The starting design is a helical minibinder of 92 residues, set against a winged helix-turn-helix transcriptional regulator. Every structure and every conclusion about binding here is computed rather than measured.

Target: MNVYILYMEADRSIFVETFGGAPYVRVLDFLLTFRDFDYSKSQVAKEAGVARATIEKIWKTLLNKGFIAKTRIIGRATMYKLNTKNPEIKALLELDFKISQAKTEEAFNKDKQKILA

Starting binder: MTEQQKLSLEILDLVLEAVKSKGEKKKELGEKLEEKMQKEPEPYRRAVKIIYKAKKAGPEATEEQKKAMRKALRFLKGESPLLYLAAQQLPQ

Backbone model:
Amino acid sequence: MNVYILYMEADRSIFVETFGGAPYVRVLDFLLTFRDFDYSKSQVAKEAGVARATIEKIWKTLLNKGFIAKTRIIGRATMYKLNTKNPEIKALLELDFKISQAKTEEAFNKDKQKILA
Amino acid sequence: MTEQQKLSLEILDLVLEAVKSKGEKKKELGEKLEEKMQKEPEPYRRAVKIIYKAKKAGPEATEEQKKAMRKALRFLKGESPLLYLAAQQLPQ
Repeated sequence: MNVYILYMEADRSIFVETFGGAPYVRVLDFLLTFRDFDYSKSQVAKEAGVARATIEKIWKTLLNKGFIAKTRIIGRATMYKLNTKNPEIKALLELDFKISQAKTEEAFNKDKQKILA
Repeated sequence: MTEQQKLSLEILDLVLEAVKSKGEKKKELGEKLEEKMQKEPEPYRRAVKIIYKAKKAGPEATEEQKKAMRKALRFLKGESPLLYLAAQQLPQ
């Protein structure tokens, strides 16, 4: 595995930049960004930089809203995945797409303004 | 837009069109996509390749492939949002 690709910083996500870095938003950002695989609750807490006690309340909320779904059990760990069939999740994925696209267009417009000044 | 950003926008447009296409047209778009991707500089090209390999492996992806994909996705989301968007649309 080539490891010189790089670093990860939670605050570099356009989603987090847009909505702030509260624990709930950081957990959503992780699930939206890494939606192709399932994860345990502990793994998400670790990856999103969220304390164990804090993830418990967030996880209850995510399950109650139908934002995540159980996929399988591995040993003692229950695995979960973003529920991409949920209409609210579909809307969040589209929002993440559009804000990412808009940020790129803003950078282009700023460069154009500098040239014309 | 930089020249890299213009190339990345072309790649995103090709991927979005390929997702909506079938048969021969999808194959042609895939070939154009691969050609354009060869022009992306490192480390951007490698990041997209890592993501593609992990998506293609699907349930067979190793924990190391999943971790590499997470690093690659975070890198692109921060440094090249257009390539991030394109990579997210790649098929499994």

Binder helix 4 lies across target F30, F34 and F37, with R70 pairing with target E47 and K77 with target D29 and D96. Helix 5 follows the target helix bearing F97, S100, Q101 and T104, while K55 on helix 3 forms a salt bridge to target D36. Below, residues belong to the binder unless marked as the target's.

## Round 1: M69L

In a word, the prediction for M69L is better. Methionine on helix 4 touches target D36 and F37; leucine keeps only F37, while K55 and Q92 add contacts to target D36. A compact hydrophobic side chain may suit the ring and leave the acid to polar partners. M69L is carried forward.

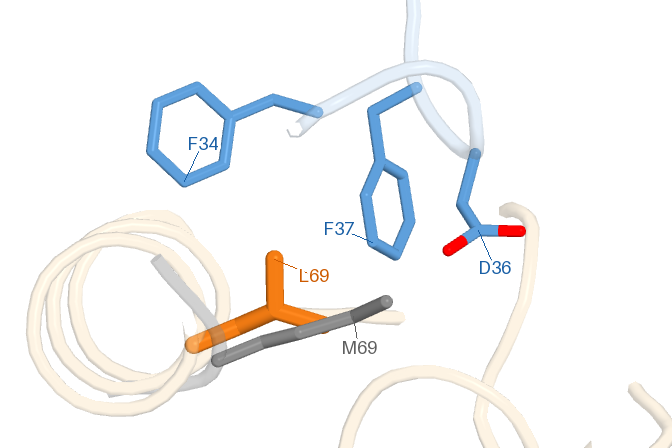
M69L near target F34, D36 and F37, with the old side chain gray, the new one orange and target residues blue. In every panel, a dashed line is a polar contact in that particular model; the text goes by what most predictions agree on, which may be fewer bonds.

## Round 2: L12Y

L12Y registers as a large predicted regression from the running best. Leucine on helix 1 has no steady contact, whereas tyrosine reaches target F97, and E42, P43 and R46 meet target Y4. These gains do not explain the loss, and the change is dropped.

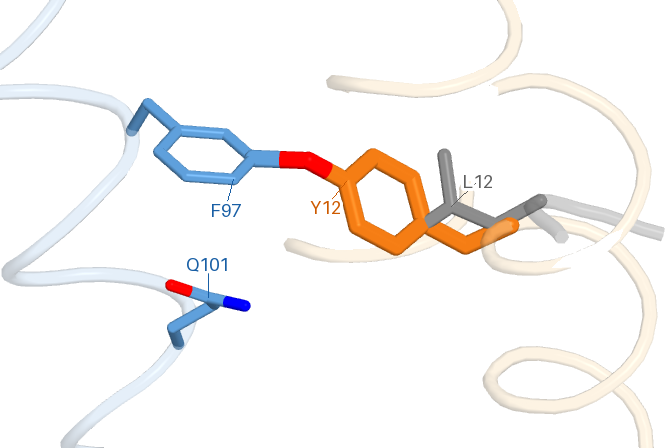
L12Y with target F97 and Q101.

## Round 3: P43E

The computed verdict on P43E is an impaired binder. Neither residue at this helix 3 position holds a steady target contact, so the interface offers no explanation. Proline stays.

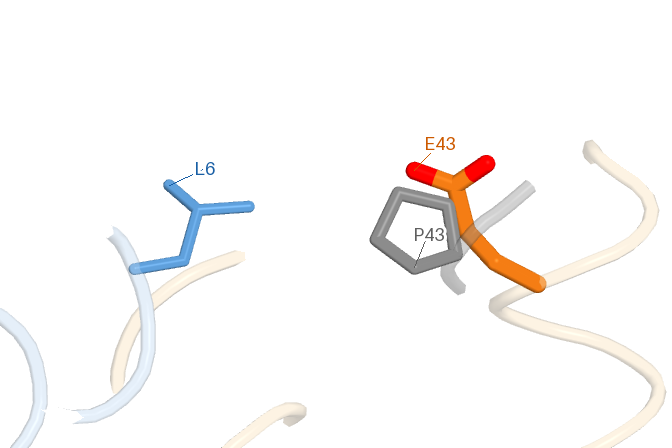
P43E with target L6.

## Round 4: L82T

The L82T variant's predicted binding underperforms the running best. Leucine on helix 5 rests against target T104, and threonine hydrogen bonds to it instead. An exposed hydrogen bond competes with water and may not repay the lost packing, so leucine is kept.

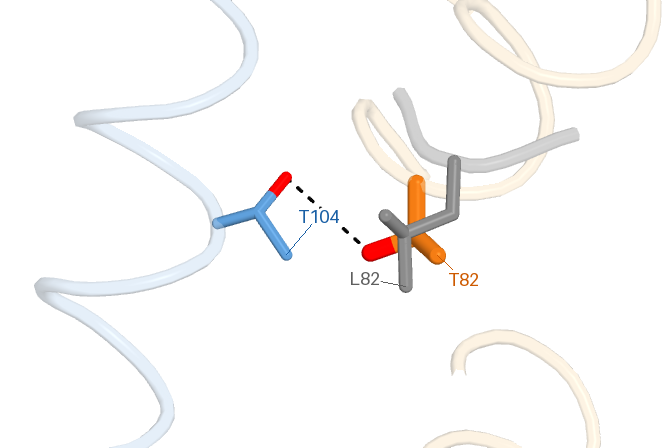
L82T with target T104.

## Round 5: L69A

Following L69A, predicted affinity falls sharply. Leucine packs against target F37, but alanine only grazes target F34 and F37, and the binder shifts. A methyl group seems too short to fill this space. Leucine remains.

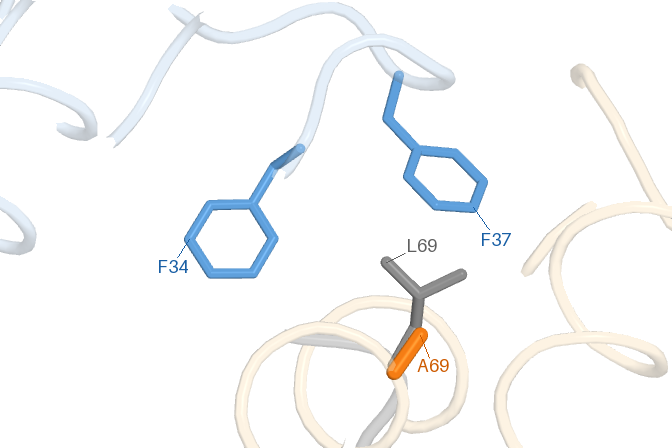
L69A with target F34 and F37.

## Round 6: F75V

F75V seems to hurt modelled binding. The ring on helix 4 reaches target L6, while the shorter valine finds no steady partner. That lost hydrophobic contact is a plausible cause, and F75 is retained.

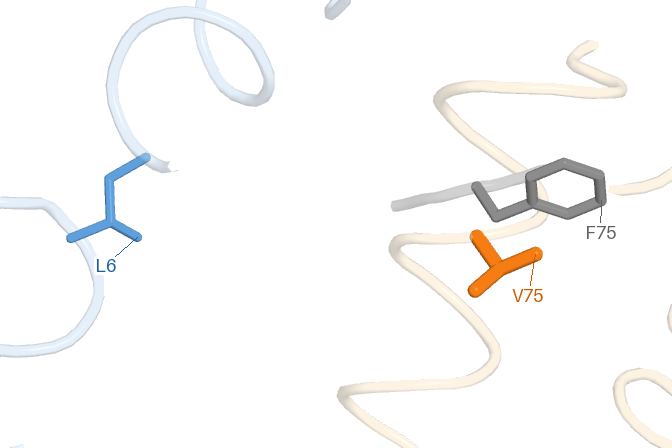
F75V with target L6.

## Round 7: A54M and G58A

A54M with G58A is best summed up as neutral in the prediction. On helix 3 and the following loop, both positions go from brushing target F37 to packing against it. The binder shifts, gaining contacts to target D38, Q43 and F108 but losing the salt bridge from K77 to target D96. Gains and losses may cancel; neither change is adopted.

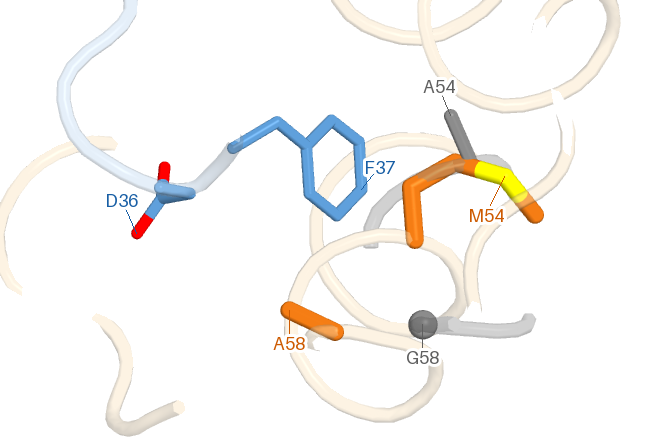
A54M and G58A with target D36 and F37.

## Round 8: L85M and Q88H

L85M with Q88H, both on helix 5, marks a predicted step back. Histidine preserves glutamine's hydrogen bond to the target T33 backbone and its contact with target R35. Methionine keeps leucine's contact with target F97 but loses target S100. Neither change can be blamed separately, and both are dropped.

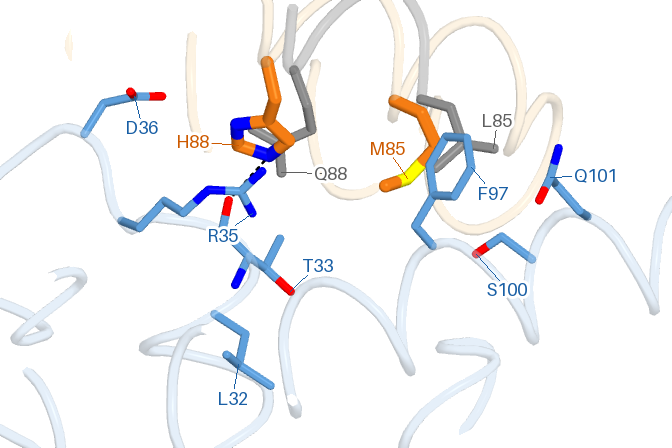
L85M and Q88H with target L32, T33, R35, D36, F97, S100 and Q101.

## Round 9: A61S and R74M

For A61S with R74M, the models return a weaker binder. The loop serine stays on target F37 and adds a backbone hydrogen bond to target R72. On helix 4, methionine still covers target F34 but cannot make arginine's salt bridge and hydrogen bond to target E47. The binder moves, and K77 loses its bonds to target T33 and D96. These polar losses probably outweigh the gains, and the pair is discarded.

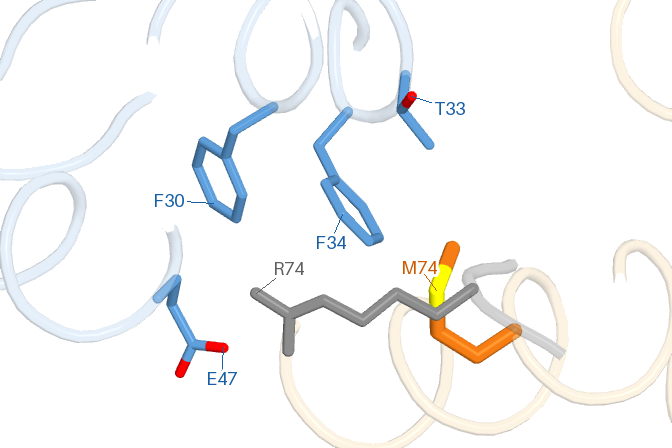
R74M with target F30, T33, F34 and E47.

## Round 10: L16F and R70K

With L16F and R70K, predicted binding falls far short of the running best. Beforehand, L16 on helix 1 skims target F97, and R70 lies against target F30, F34 and Y39 while pairing with target E47. The variant has no reliable pose, so its contacts cannot be read. Neither change is kept.

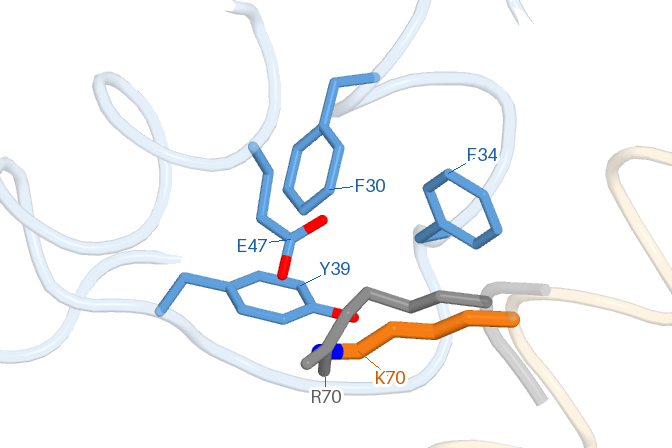
R70K with target F30, F34, Y39 and E47.

## Round 11: L69Q and L85I

Predicted affinity increases after L69Q and L85I. Glutamine trades leucine's packing on target F37 for a hydrogen bond to target D36. Isoleucine keeps target F97 and S100 and adds target Q101, while L73 gains target T33. Either change could be responsible, and both enter the running best.

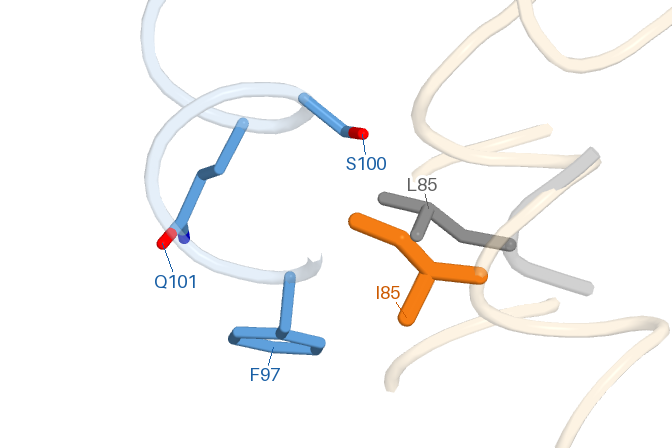
L85I with target F97, S100 and Q101.

## Round 12: Q69Y and L73I

Q69Y with L73I appears to harm computed binding. Tyrosine preserves the hydrogen bond to target D36 and adds packing on target F34, D36 and F37. Isoleucine, a turn along helix 4, keeps target F34 but loses T33. The binder shifts, parting R70 from target Y39 and P81 from target S100, so local gains may come at the neighbours' expense. Both are dropped.

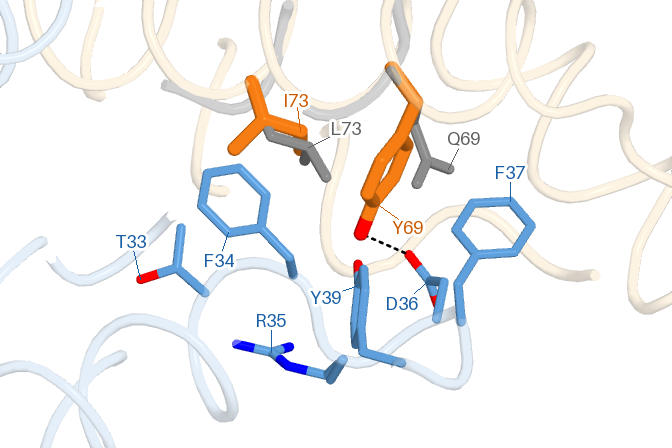
Q69Y and L73I with target T33, F34, R35, D36, F37 and Y39.

## Round 13: K55N

Put briefly, K55N is predicted to be far worse. Asparagine still touches target D36, but a neutral hydrogen bond replaces lysine's salt bridge. The positive charge opposite this acid appears to matter, and K55 stays.

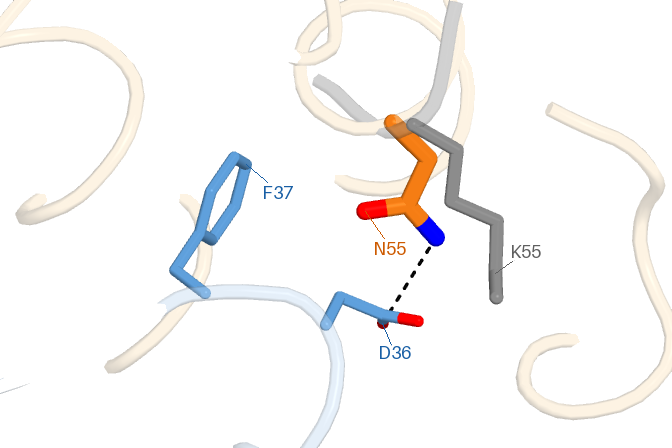
K55N with target D36 and F37.

## Round 14: Q5M and L12Y

Q5M with L12Y registers as a predicted improvement. Neither original helix 1 residue has a steady contact. Now methionine lies against target D111 and K112, and tyrosine packs along target Q101, T104, E105 and F108, hydrogen bonding to Q101 and E105. S8 and L9 also reach target F108, and V15 meets target F97, though M1, L73 and I85 each lose a contact.

The same tyrosine sat differently in round 2, so its value seems to depend on its surroundings, which now include M5, Q69 and I85. Both changes are carried forward.

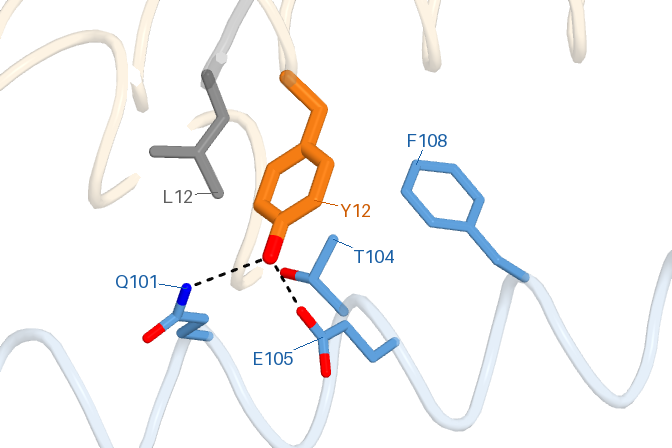
L12Y with target Q101, T104, E105 and F108, the old binder laid onto the new pose.

## Round 15: M5F and R70K

The verdict on M5F with R70K is a much poorer binder by prediction. Phenylalanine loses target K112 and scarcely reaches target D111. Lysine keeps target F34 and Y39 but loses F30 and the E47 salt bridge, and R74, K77 and Y84 each lose a contact. Arginine's broad, flat tip may be what joins the aromatic patch to the acid, although R70K is not isolated here or in round 10. The pair is rejected.

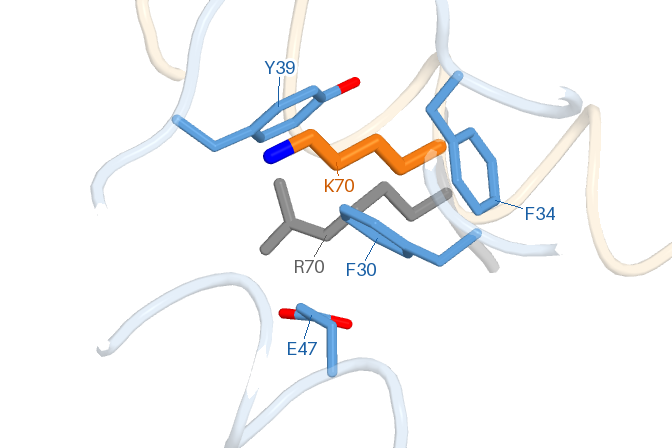
R70K with target F30, F34, Y39 and E47.

## Round 16: Q69E

The Q69E variant's modelled binding parallels the running best. Glutamate gives up the hydrogen bond and puts like charge beside target D36, and R74 loses its bond to the target E47 backbone. New packing on target D36 and F37 may compensate. Glutamine is retained.

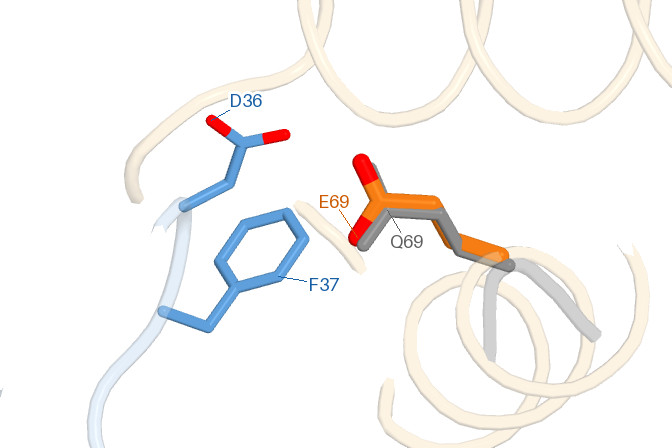
Q69E with target D36 and F37.

## Round 17: I85L

With I85L, expected affinity drops steeply. Isoleucine here touches only target F97, while leucine also reaches target S100 and Q101. Meanwhile Y12 loses packing on target Q101 and meets F97, M5 loses target D111, and S8 loses target F108. Leucine may crowd the tyrosine out of place, which would also fit round 2. Isoleucine stays.

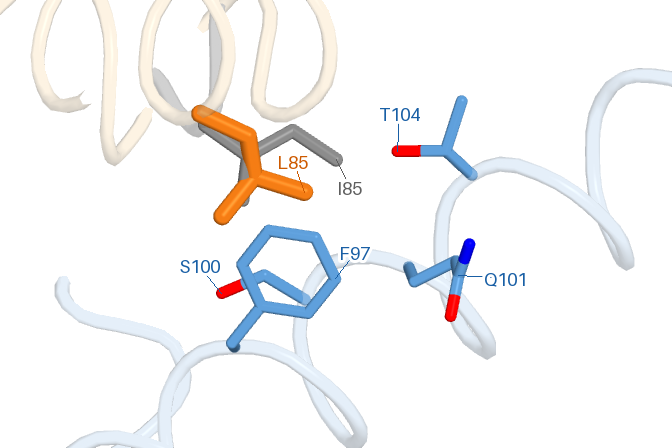
I85L with target F97, S100, Q101 and T104.

## Round 18: A54Q and L73D

A54Q with L73D looks very damaging to predicted binding. Alanine and leucine rest on target F37 and F34 respectively, and the variant yields no dependable pose. Burying a charge against a phenylalanine is a plausible cost, but the two changes cannot be separated. Neither is kept.

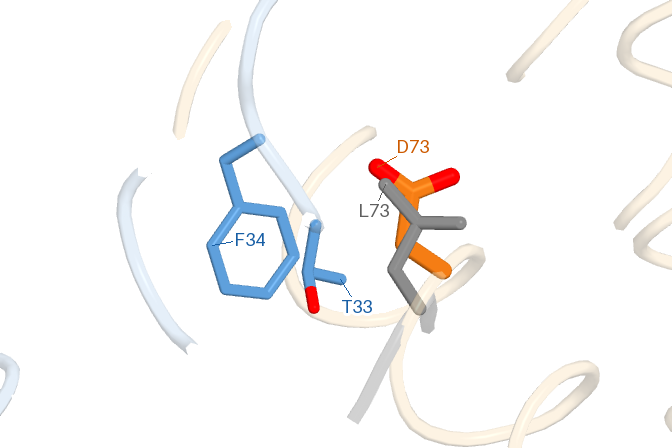
L73D with target T33 and F34.

## What the target wants

The overall best is the round 14 design, carrying Q5M, L12Y, L69Q and L85I, with position 69 having begun as methionine. It is predicted to bind far better than the start, through a confidently modelled interface.

Final binder: MTEQMKLSLEIYDLVLEAVKSKGEKKKELGEKLEEKMQKEPEPYRRAVKIIYKAKKAGPEATEEQKKAQRKALRFLKGESPLLYIAAQQLPQ

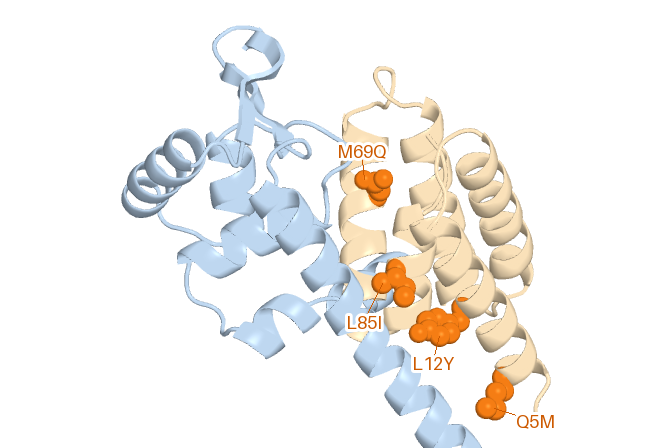
The final complex, with the target pale blue, the binder pale orange and side chains that differ from the start as orange spheres.

Around target F30, F34 and F37, the predictions favor nonpolar cover from A54 and L73, together with arginines at 70 and 74 that also pair with target E47. Most of this evidence comes from paired changes. Target D36 favors a positive charge at 55, and K77 pairs with target D29 and D96. Position 69 needs reach more than one particular chemistry: leucine, glutamine and glutamate all serve.

Along the target helix from F97 to K112, the favored combination is methionine at 5, tyrosine at 12 and β-branched isoleucine at 85, with leucine at 82. F75 and P43 are also worth keeping, although neither holds a steady contact in the final model.

The predictions argue against neutralizing K55, shrinking 69 or 75, making 82 polar and pairing Y12 with leucine at 85. Less directly, they discourage lysine at 70, methionine at 74 and an acid at 73. An added contact seems useful only when the neighbouring residues can keep their own.